Interviewer: We start with an antibody Fv against a STAS/SEC14 domain-containing protein from Alteromonadales.

Target: MATEHGESSISVDGDIIFVKAIGSFNLEGIVKVITELKLIIESFAQKDFKLLFDYTQTEGATPEVFEKINECNIWLNNQNMVAKAVIINSQILMTILESRTPARDCQNSKQFEDKASAITWLKSQSIK

Starting design: VH: EVTLKESGPALVKPTQTLTLTCTFSGFSLTDDNTVVGWIRQPPGKALEWLANIRASDRKTYNPSLKNRLTISKDTSKNQVVLTMTNMDPVDTATYYCARVENRSFDVWGQGTMVTVSS VL: DIQMTQSPSSLSASVGDRVTITCLASEDRTNSLAWYQQKPGKAPKLLIYATSILQSGVPSRFSGSGSGTDYTLTISSLQPEDFATYYCQQFSRFTYTFGGGTKVEIK

Predicted starting complex, target first:
């Protein structure tokens, strides 16, 4: 069994779940992150939530990681996610993410280069 | 190919409990993305959502019917079971099970007609 | 609970007509909007999910649009097989609500 690569932190402030991904990820690394994220989302039960992904310290990932990310997005599409902000400043990584995770197409999701702008936008996506 | 099929009694007396089984193939409740739901439709009337169950066993119910509904699953049999207590003639309807994807019902069973009368 | 008011309740149109069906949400908190087609004696069939995304295998003459409280299903050129009742469905807070339906009769 391969060792996990990549580090993450997940925190919650109000209705926003923050996920920060650091370094290079393999399949085992991303599965660990997704598993932890799903547990936190399940703890919201029927309440709305917002999601912030911070990829500014992500260095890369193996191809199978993107397939797993798309599976997570399929799962998210059945959750009560109001909005998702993606903080990413690599054009190459963003292009790969967009092409390999088509399940994102039906989401209220927006890309940002900085965390403050992302949080401001997420707060404007109040539960309507 | 994804398919779902409803089974249960065609006739139920008032006050009795209705039990319906949804048997499906082409997907599995071991898949973390899997959600199955129940919808009913009285003759000539609109669709009404009843309940959903997820692979995680998380359940959601129509708030107006919550006290009368129980949903459960048997993962090994690819089955989802709905029970509805205290049936009344107004509950006469076709009952559907369906797969939930992208917050919508993408594949439906053929439906089973349940009549509630003395 | 969000109420979905669907209009018209019925309409008659000729083959080739452009048909528009609307759904109005009672609150601006709909998280996702879907459209279904149901023919007599059959289960509903998903046409559109997430407001505007066409389900696989659905003809391109069907389209969806809208935001906030106002949502629209359009059939650009009505065909004989489009005789059916159409329903919208919203999702919010794990709750699903259907509109009252629009019966489309082809004349």
């Amino acid at each position: 069994m391969a060792t996990e690569h990549g580090e993450s932190s997940i925190s919650v402030d109000g209705d926003i779940i923050f996920v920060k991904a650091i370094g290079s990820f393999n399949l085992e690394g991303i599965v660990k992150v997704i598993t932890e994220l799903k547990l936190i989302i399940e703890s919201f039960a029927q309440k709305d939530f917002k999601l912030l992904f911070d990829y500014t310290q992500t260095e890369g990932a193996t191809p199978e990681v993107f397939e797993k990310i798309n599976e997570c997005n399929i799962w998210l599409n059945n959750q009560n996610m109001v909005a998702k902000a993606v903080i990413i400043n690599s054009q190459i990584l963003m292009t790969i993410l967009e092409s390999r995770t088509p399940a994102r197409d039906c989401q209220n999701s927006k890309q940002f280069e900085d965390k403050a702008s992302a949080i401001t936008w997420l707060k404007s996506q109040s539960i309507k | 190919e994804v398919t779902l099929k409803e089974s249960g009694p065609a006739l139920v007396k008032p006050t009795q409990t209705l039990t319906l089984t949804c048997t499906f193939s082409g997907f599995s409740l071991t898949d973390d993305n899997t959600v199955v739901g129940w919808i009913r439709q009285p003759p000539g009337k609109a669709l009404e959502w009843l309940a959903n169950i997820r692979a995680s066993d998380r359940k959601t119910y129509n708030p107006s019917l919550k006290n009368r509904l129980t949903i459960s699953k048997d993962t090994s049999k690819n089955q989802v079971v709905l029970t509805m207590t205290n049936m009344d003639p107004v509950d006469t309807a076709t009952y559907y099970c369906a797969r939930v994807e992208n917050r919508s019902f993408d594949v439906w069973g053929q439906g089973t007609m349940v009549t509630v009368s003395s | 609970d969000i109420q979905m008011t669907q209009s018209p309740s019925s309409l008659s149109a000729s083959v080739g007509d452009r048909v528009t069906i609307t759904c109005l949400a009672s609150e601006d908190r709909t998280n996702s909007l879907a459209w279904y087609q149901q023919k007599p004696g059959k289960a509903p069939k998903l046409l559109i999910y997430a407001t505007s995304i066409l389900q696989s295998g659905v003809p391109s003459r069907f389209s969806g649009s809208g935001s906030g409280t106002d949502y629209t299903l359009t059939i650009s050129s009505l065909q004989p097989e489009d005789f059916a009742t159409y329903y919208c469905q919203q999702f919010s807070r794990f709750t699903y609500t259907f509109g009252g339906g629009t019966k489309v009769e082809i004349k």

How does it sit?

Designer: Heavy Asn102 and Arg103 hydrogen-bond around target Asn77 and Asn78, at a helix end, while light Phe91 and Phe94 rest against the following loop. Structures and outcomes here are all computed, never measured. Numbering is sequential along each chain, and antibody residues are labelled heavy or light.

Interviewer: What does light T30P do?

Designer: The threonine has no steady target contact. Predicted affinity decreases sharply, and no reliable pose emerges. Proline may constrain the loop unfavorably in this background.

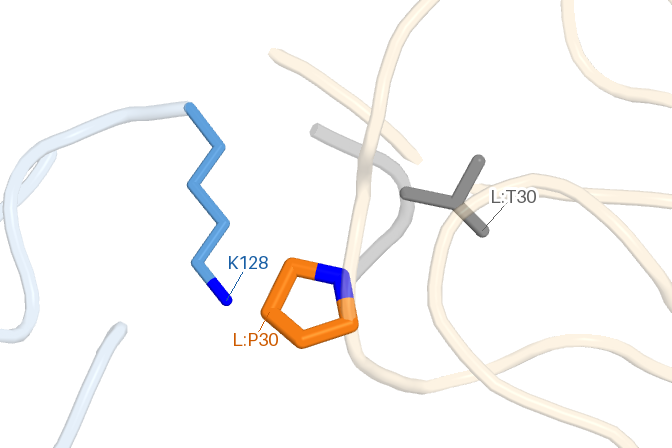
Light T30P is overlaid on the earlier pose, with the old side chain gray, the new orange and target Lys128 blue. Each close-up shows one of several predicted models, with close polar atoms joined by dashes; the text goes by what most predictions agree on, which may be fewer bonds.

Interviewer: And heavy R54K?

Designer: The arginine hydrogen-bonds to the backbone of target Asn78. The predicted effect is strongly negative, leaving the placement uncertain. Positive charge alone apparently cannot substitute.

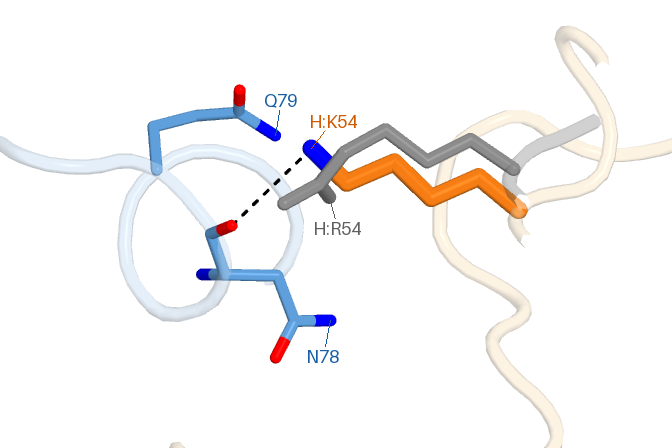
Heavy R54K is shown with target Asn78 and Gln79.

Interviewer: What about heavy V100A?

Designer: The valine's backbone bonds to target Asn78. The modelled interaction gets much weaker, without a dependable pose. The branched side chain may support the loop's shape.

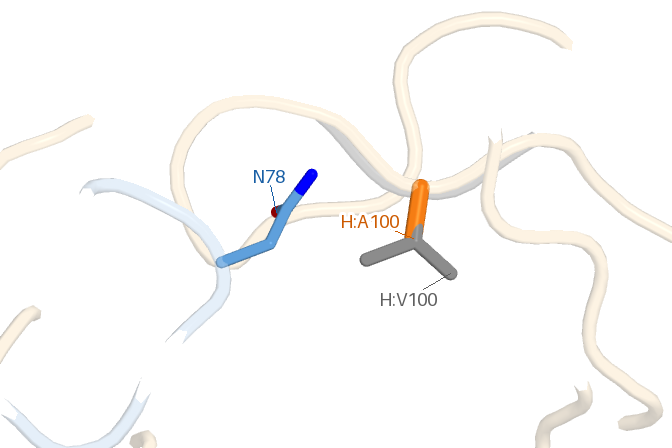
Heavy V100A appears beside target Asn78.

Interviewer: Suppose heavy R54S and N102H come together?

Designer: Both original residues bond to target Asn78, and the asparagine also to target Asn77. The pair is predicted to be highly deleterious, with no settled pose. Histidine may fit that polar site poorly, but this variant cannot separate the changes.

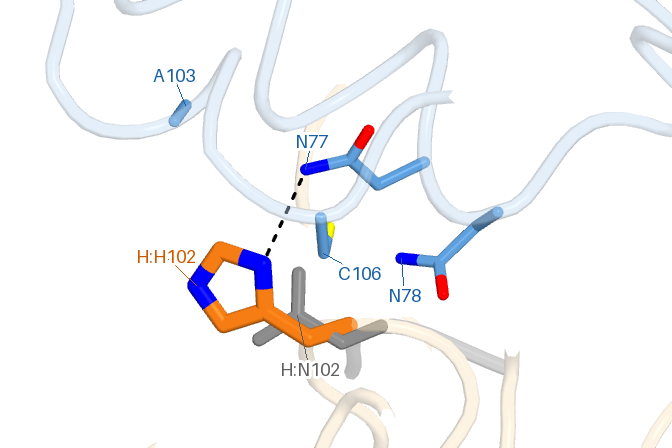
Heavy N102H is shown among target Asn77, Asn78, Ala103 and Cys106.

Interviewer: How about heavy E101L with light T30P?

Designer: The glutamate grazes target Asn78, and the threonine has no steady partner. Predicted affinity increases, making this the working design. Leucine brushes target Ile74 and Asn78, proline meets target Val82, and heavy Asn102 and light Tyr49 gain packing against target Cys106. Heavy Asp32 loses its salt bridge to target Lys38, and light Phe91 its contact with target Asn80. Since proline alone was unfavorable, leucine probably helps, alone or jointly, perhaps by removing charge near a nonpolar surface.

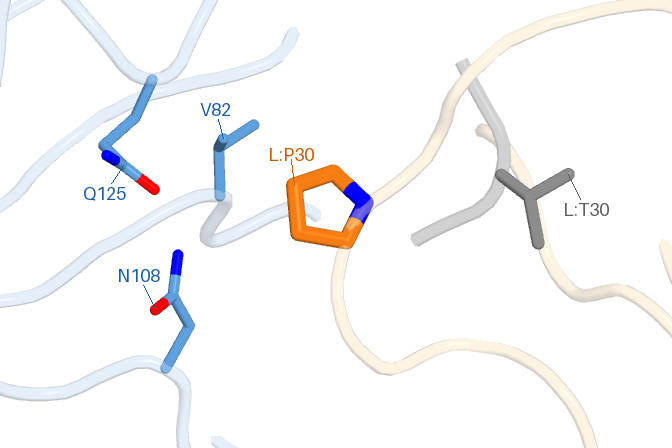
Light T30P appears with target Val82, Asn108 and Gln125, the old binder overlaid on the new pose.

Interviewer: What happens with light S92A?

Designer: The serine only skims target Asn80. The predicted effect is positive, and the change is kept. Alanine touches just as lightly, but light Pro30 moves from target Val82 to Asn108, light Asn31 bonds to the backbone of target Gln107, and heavy Asp32 no longer sits near the like-charged target Glu42. The benefit seems indirect.

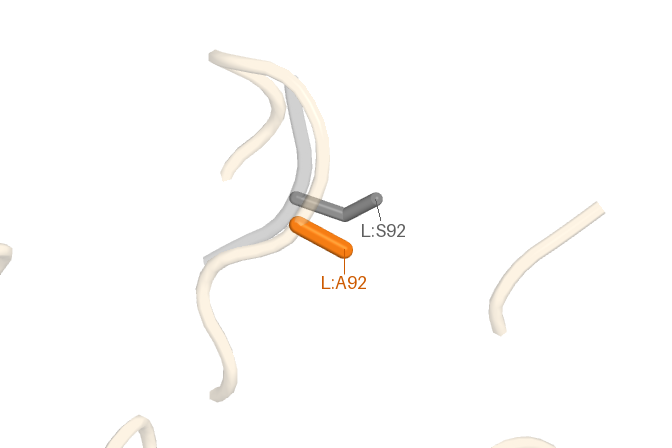
Light S92A is shown with no target residue close enough to draw.

Interviewer: And light R93Y?

Designer: The arginine's backbone bonds to target Asn80. Predicted affinity decreases steeply, and no convincing pose remains. Losing positive charge near target Asp48, its salt-bridge partner in the starting design, may matter.

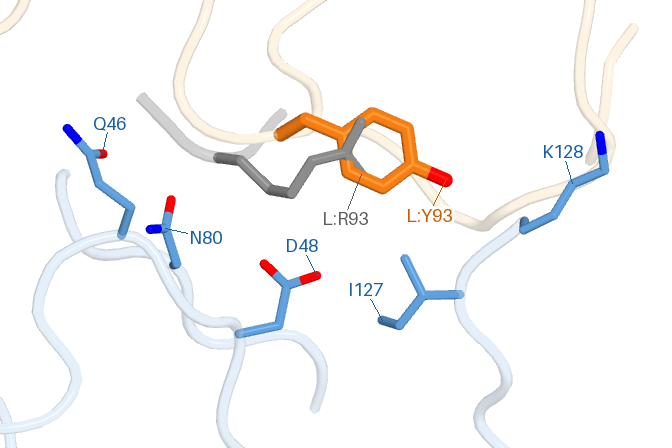
Light R93Y is overlaid on the earlier pose near target Gln46, Asp48 and Asn80.

Interviewer: What about light R93D there?

Designer: This replaces the same arginine, bonded to target Asn80, with an acid. The modelled interaction gets far weaker. There is no trustworthy pose, though repulsion from target Asp48 is plausible.

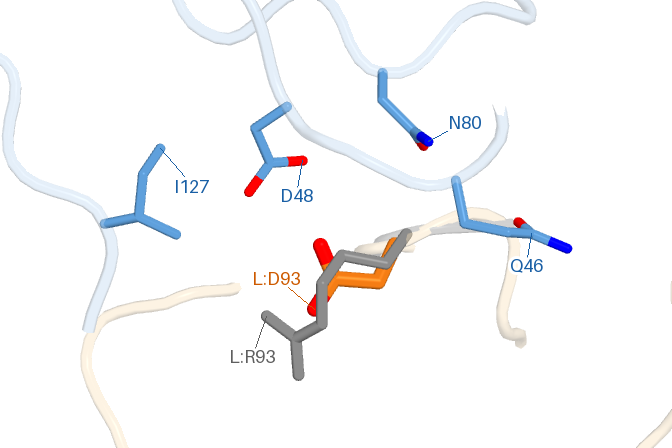
Light R93D is overlaid on the earlier pose beside target Gln46, Asp48 and Asn80.

Interviewer: How do heavy R58Y and R103T fare together?

Designer: Heavy Arg58 brushes target Ala45 and Gln79. Heavy Arg103 bonds to the backbones of target Asn77, Gln79 and Met81, and through its own backbone to target Asn78. The predicted effect is strongly negative. The pose shifts, and neither replacement holds a contact. Threonine probably cannot reproduce that network, although either change could contribute.

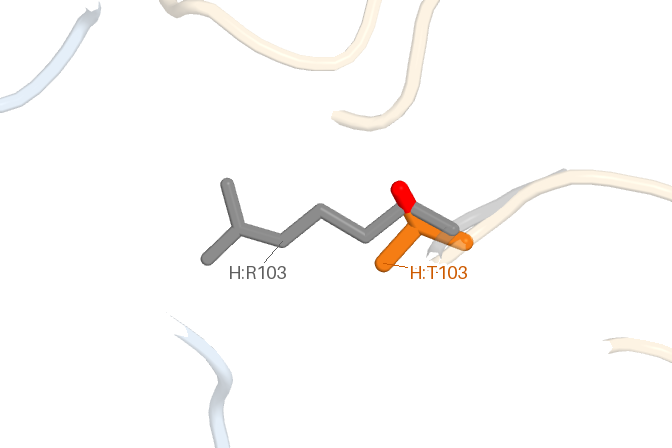
Heavy R103T is shown with the old binder overlaid on the new pose and no target residue nearby.

Interviewer: And heavy R54S by itself?

Designer: The arginine still bonds to the backbone of target Asn78. The change is predicted to be beneficial and joins the working design. Serine makes no steady contact, and light Asn31 loses its bond to target Gln107, so the contacts don't explain the gain. This casts suspicion on heavy N102H in the earlier pair, though the background differed.

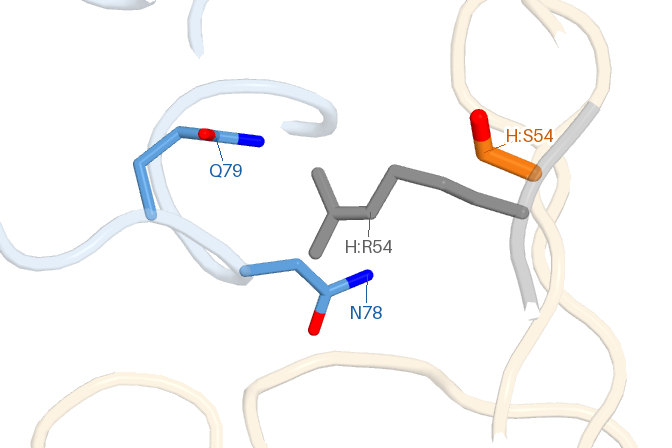
Heavy R54S appears with target Asn78 and Gln79.

Interviewer: What does light P30V do?

Designer: The proline rests against target Asn108. Predicted affinity decreases greatly. Valine finds no steady partner, light Arg29 loses a salt bridge to target Asp48, and light Asn31 stops packing against target Cys106 and Asn108. New contacts, from light Asn31 to target Met81 and heavy Arg103 to target Asn77, apparently don't compensate. Branching next to the backbone may rearrange the loop.

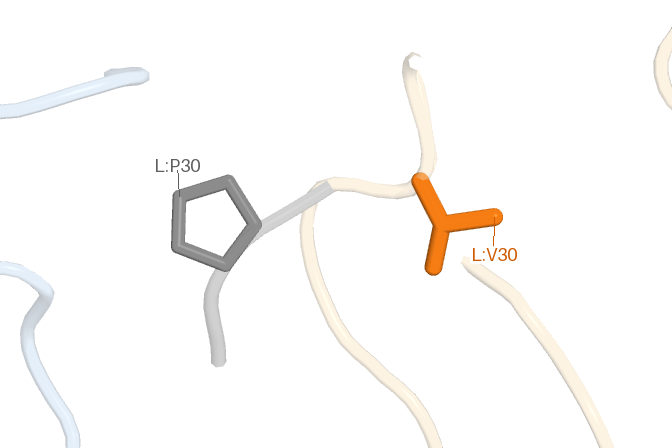
Light P30V is shown with the old binder overlaid on the new pose and no target residue in range.

Interviewer: And light P30L?

Designer: Again the proline against target Asn108 is replaced. This is predicted to be neutral, so the working design keeps proline. Leucine has no steady contact either, suggesting that proline's own packing is dispensable.

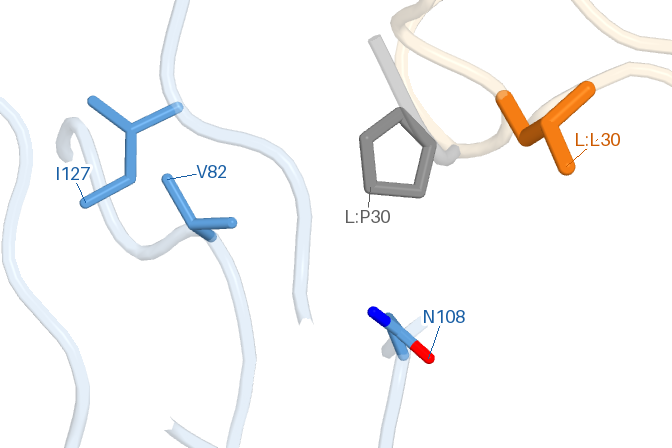
Light P30L appears with target Val82, Asn108 and Ile127.

Interviewer: What if light R93D accompanies light F94S?

Designer: Both original backbones bond to target Asn80, and the phenylalanine lies against target Gln46, Gln79 and Asn80. The modelled interaction gets much weaker. Serine bonds to target Asn80, which light Phe91 now touches, but packs only against target Gln46. Aspartate sits near target Asp48. Repulsion is a likely cause, and light R93D was already damaging alone, so serine's share is unclear.

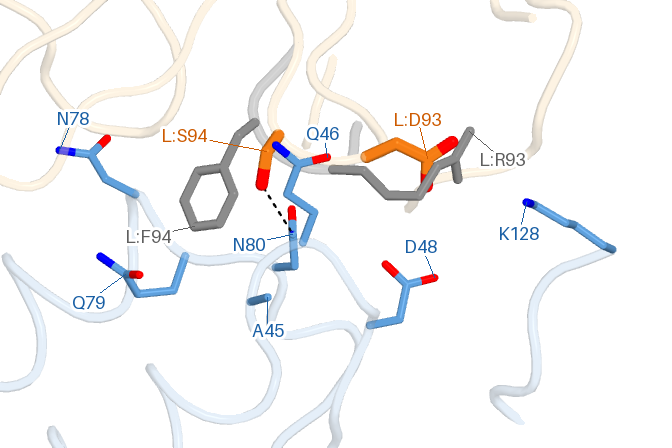
Light R93D and F94S are shown with target Gln46, Asp48, Gln79 and Asn80.

Interviewer: And light R93H with light F94W?

Designer: The same two residues are replaced, with their bonds to target Asn80 and the ring's packing. The predicted effect is negative. Histidine makes only glancing contacts. Tryptophan keeps the packing, adds target Asn78 and bonds to the backbone of target Ala45, while light Asn31 regains target Gln107. Losing arginine may outweigh those additions, but neither change is isolated.

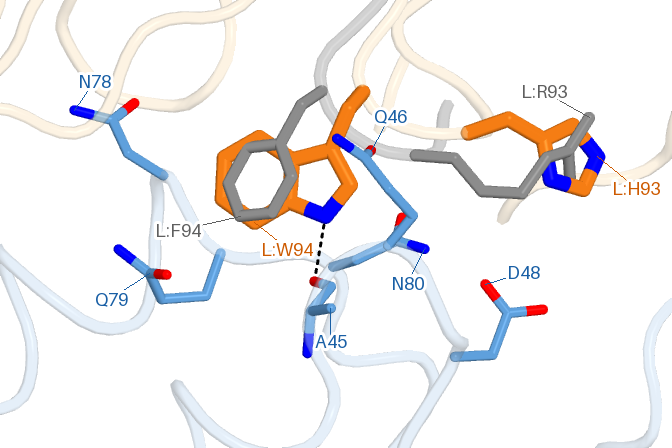
Light R93H and F94W appear with target Ala45, Gln46, Asp48 and Asn78 through Asn80.

Interviewer: Which design comes out best overall?

Designer: The one carrying heavy R54S and E101L with light T30P and S92A. Its predicted affinity is far above the start's, and its interface is confidently modelled.

Final design: VH: EVTLKESGPALVKPTQTLTLTCTFSGFSLTDDNTVVGWIRQPPGKALEWLANISASDRKTYNPSLKNRLTISKDTSKNQVVLTMTNMDPVDTATYYCARVLNRSFDVWGQGTMVTVSS VL: DIQMTQSPSSLSASVGDRVTITCLASEDRPNSLAWYQQKPGKAPKLLIYATSILQSGVPSRFSGSGSGTDYTLTISSLQPEDFATYYCQQFARFTYTFGGGTKVEIK

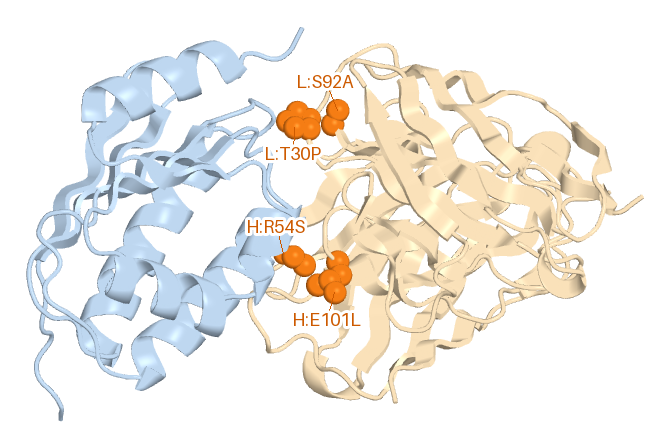
The final complex shows the target pale blue, the binder pale orange and the changed side chains as orange spheres.

Interviewer: So what does this target want?

Designer: The predictions favor hydrogen bonding to target Asn77 through Met81, using asparagine at heavy 102 and arginine at heavy 103, alongside phenylalanine packing from light 91 and 94. Around that core, light Tyr49, Ala50 and Ile53 cover target Cys106, and heavy Asn33 meets target Ile74 and Trp75. In the final model, salt bridges join heavy Asp32 to target Lys38 and light Arg29 to target Asp48.

They also favor arginine at light 93, alanine at light 92, valine at heavy 100 and serine at heavy 54, with leucine at heavy 101 accompanying proline or leucine at light 30. They disfavor an acid or tyrosine at light 93, valine at light 30, lysine at heavy 54 and alanine at heavy 100. Even residues with little target contact can matter, so each change needs judging in its own background.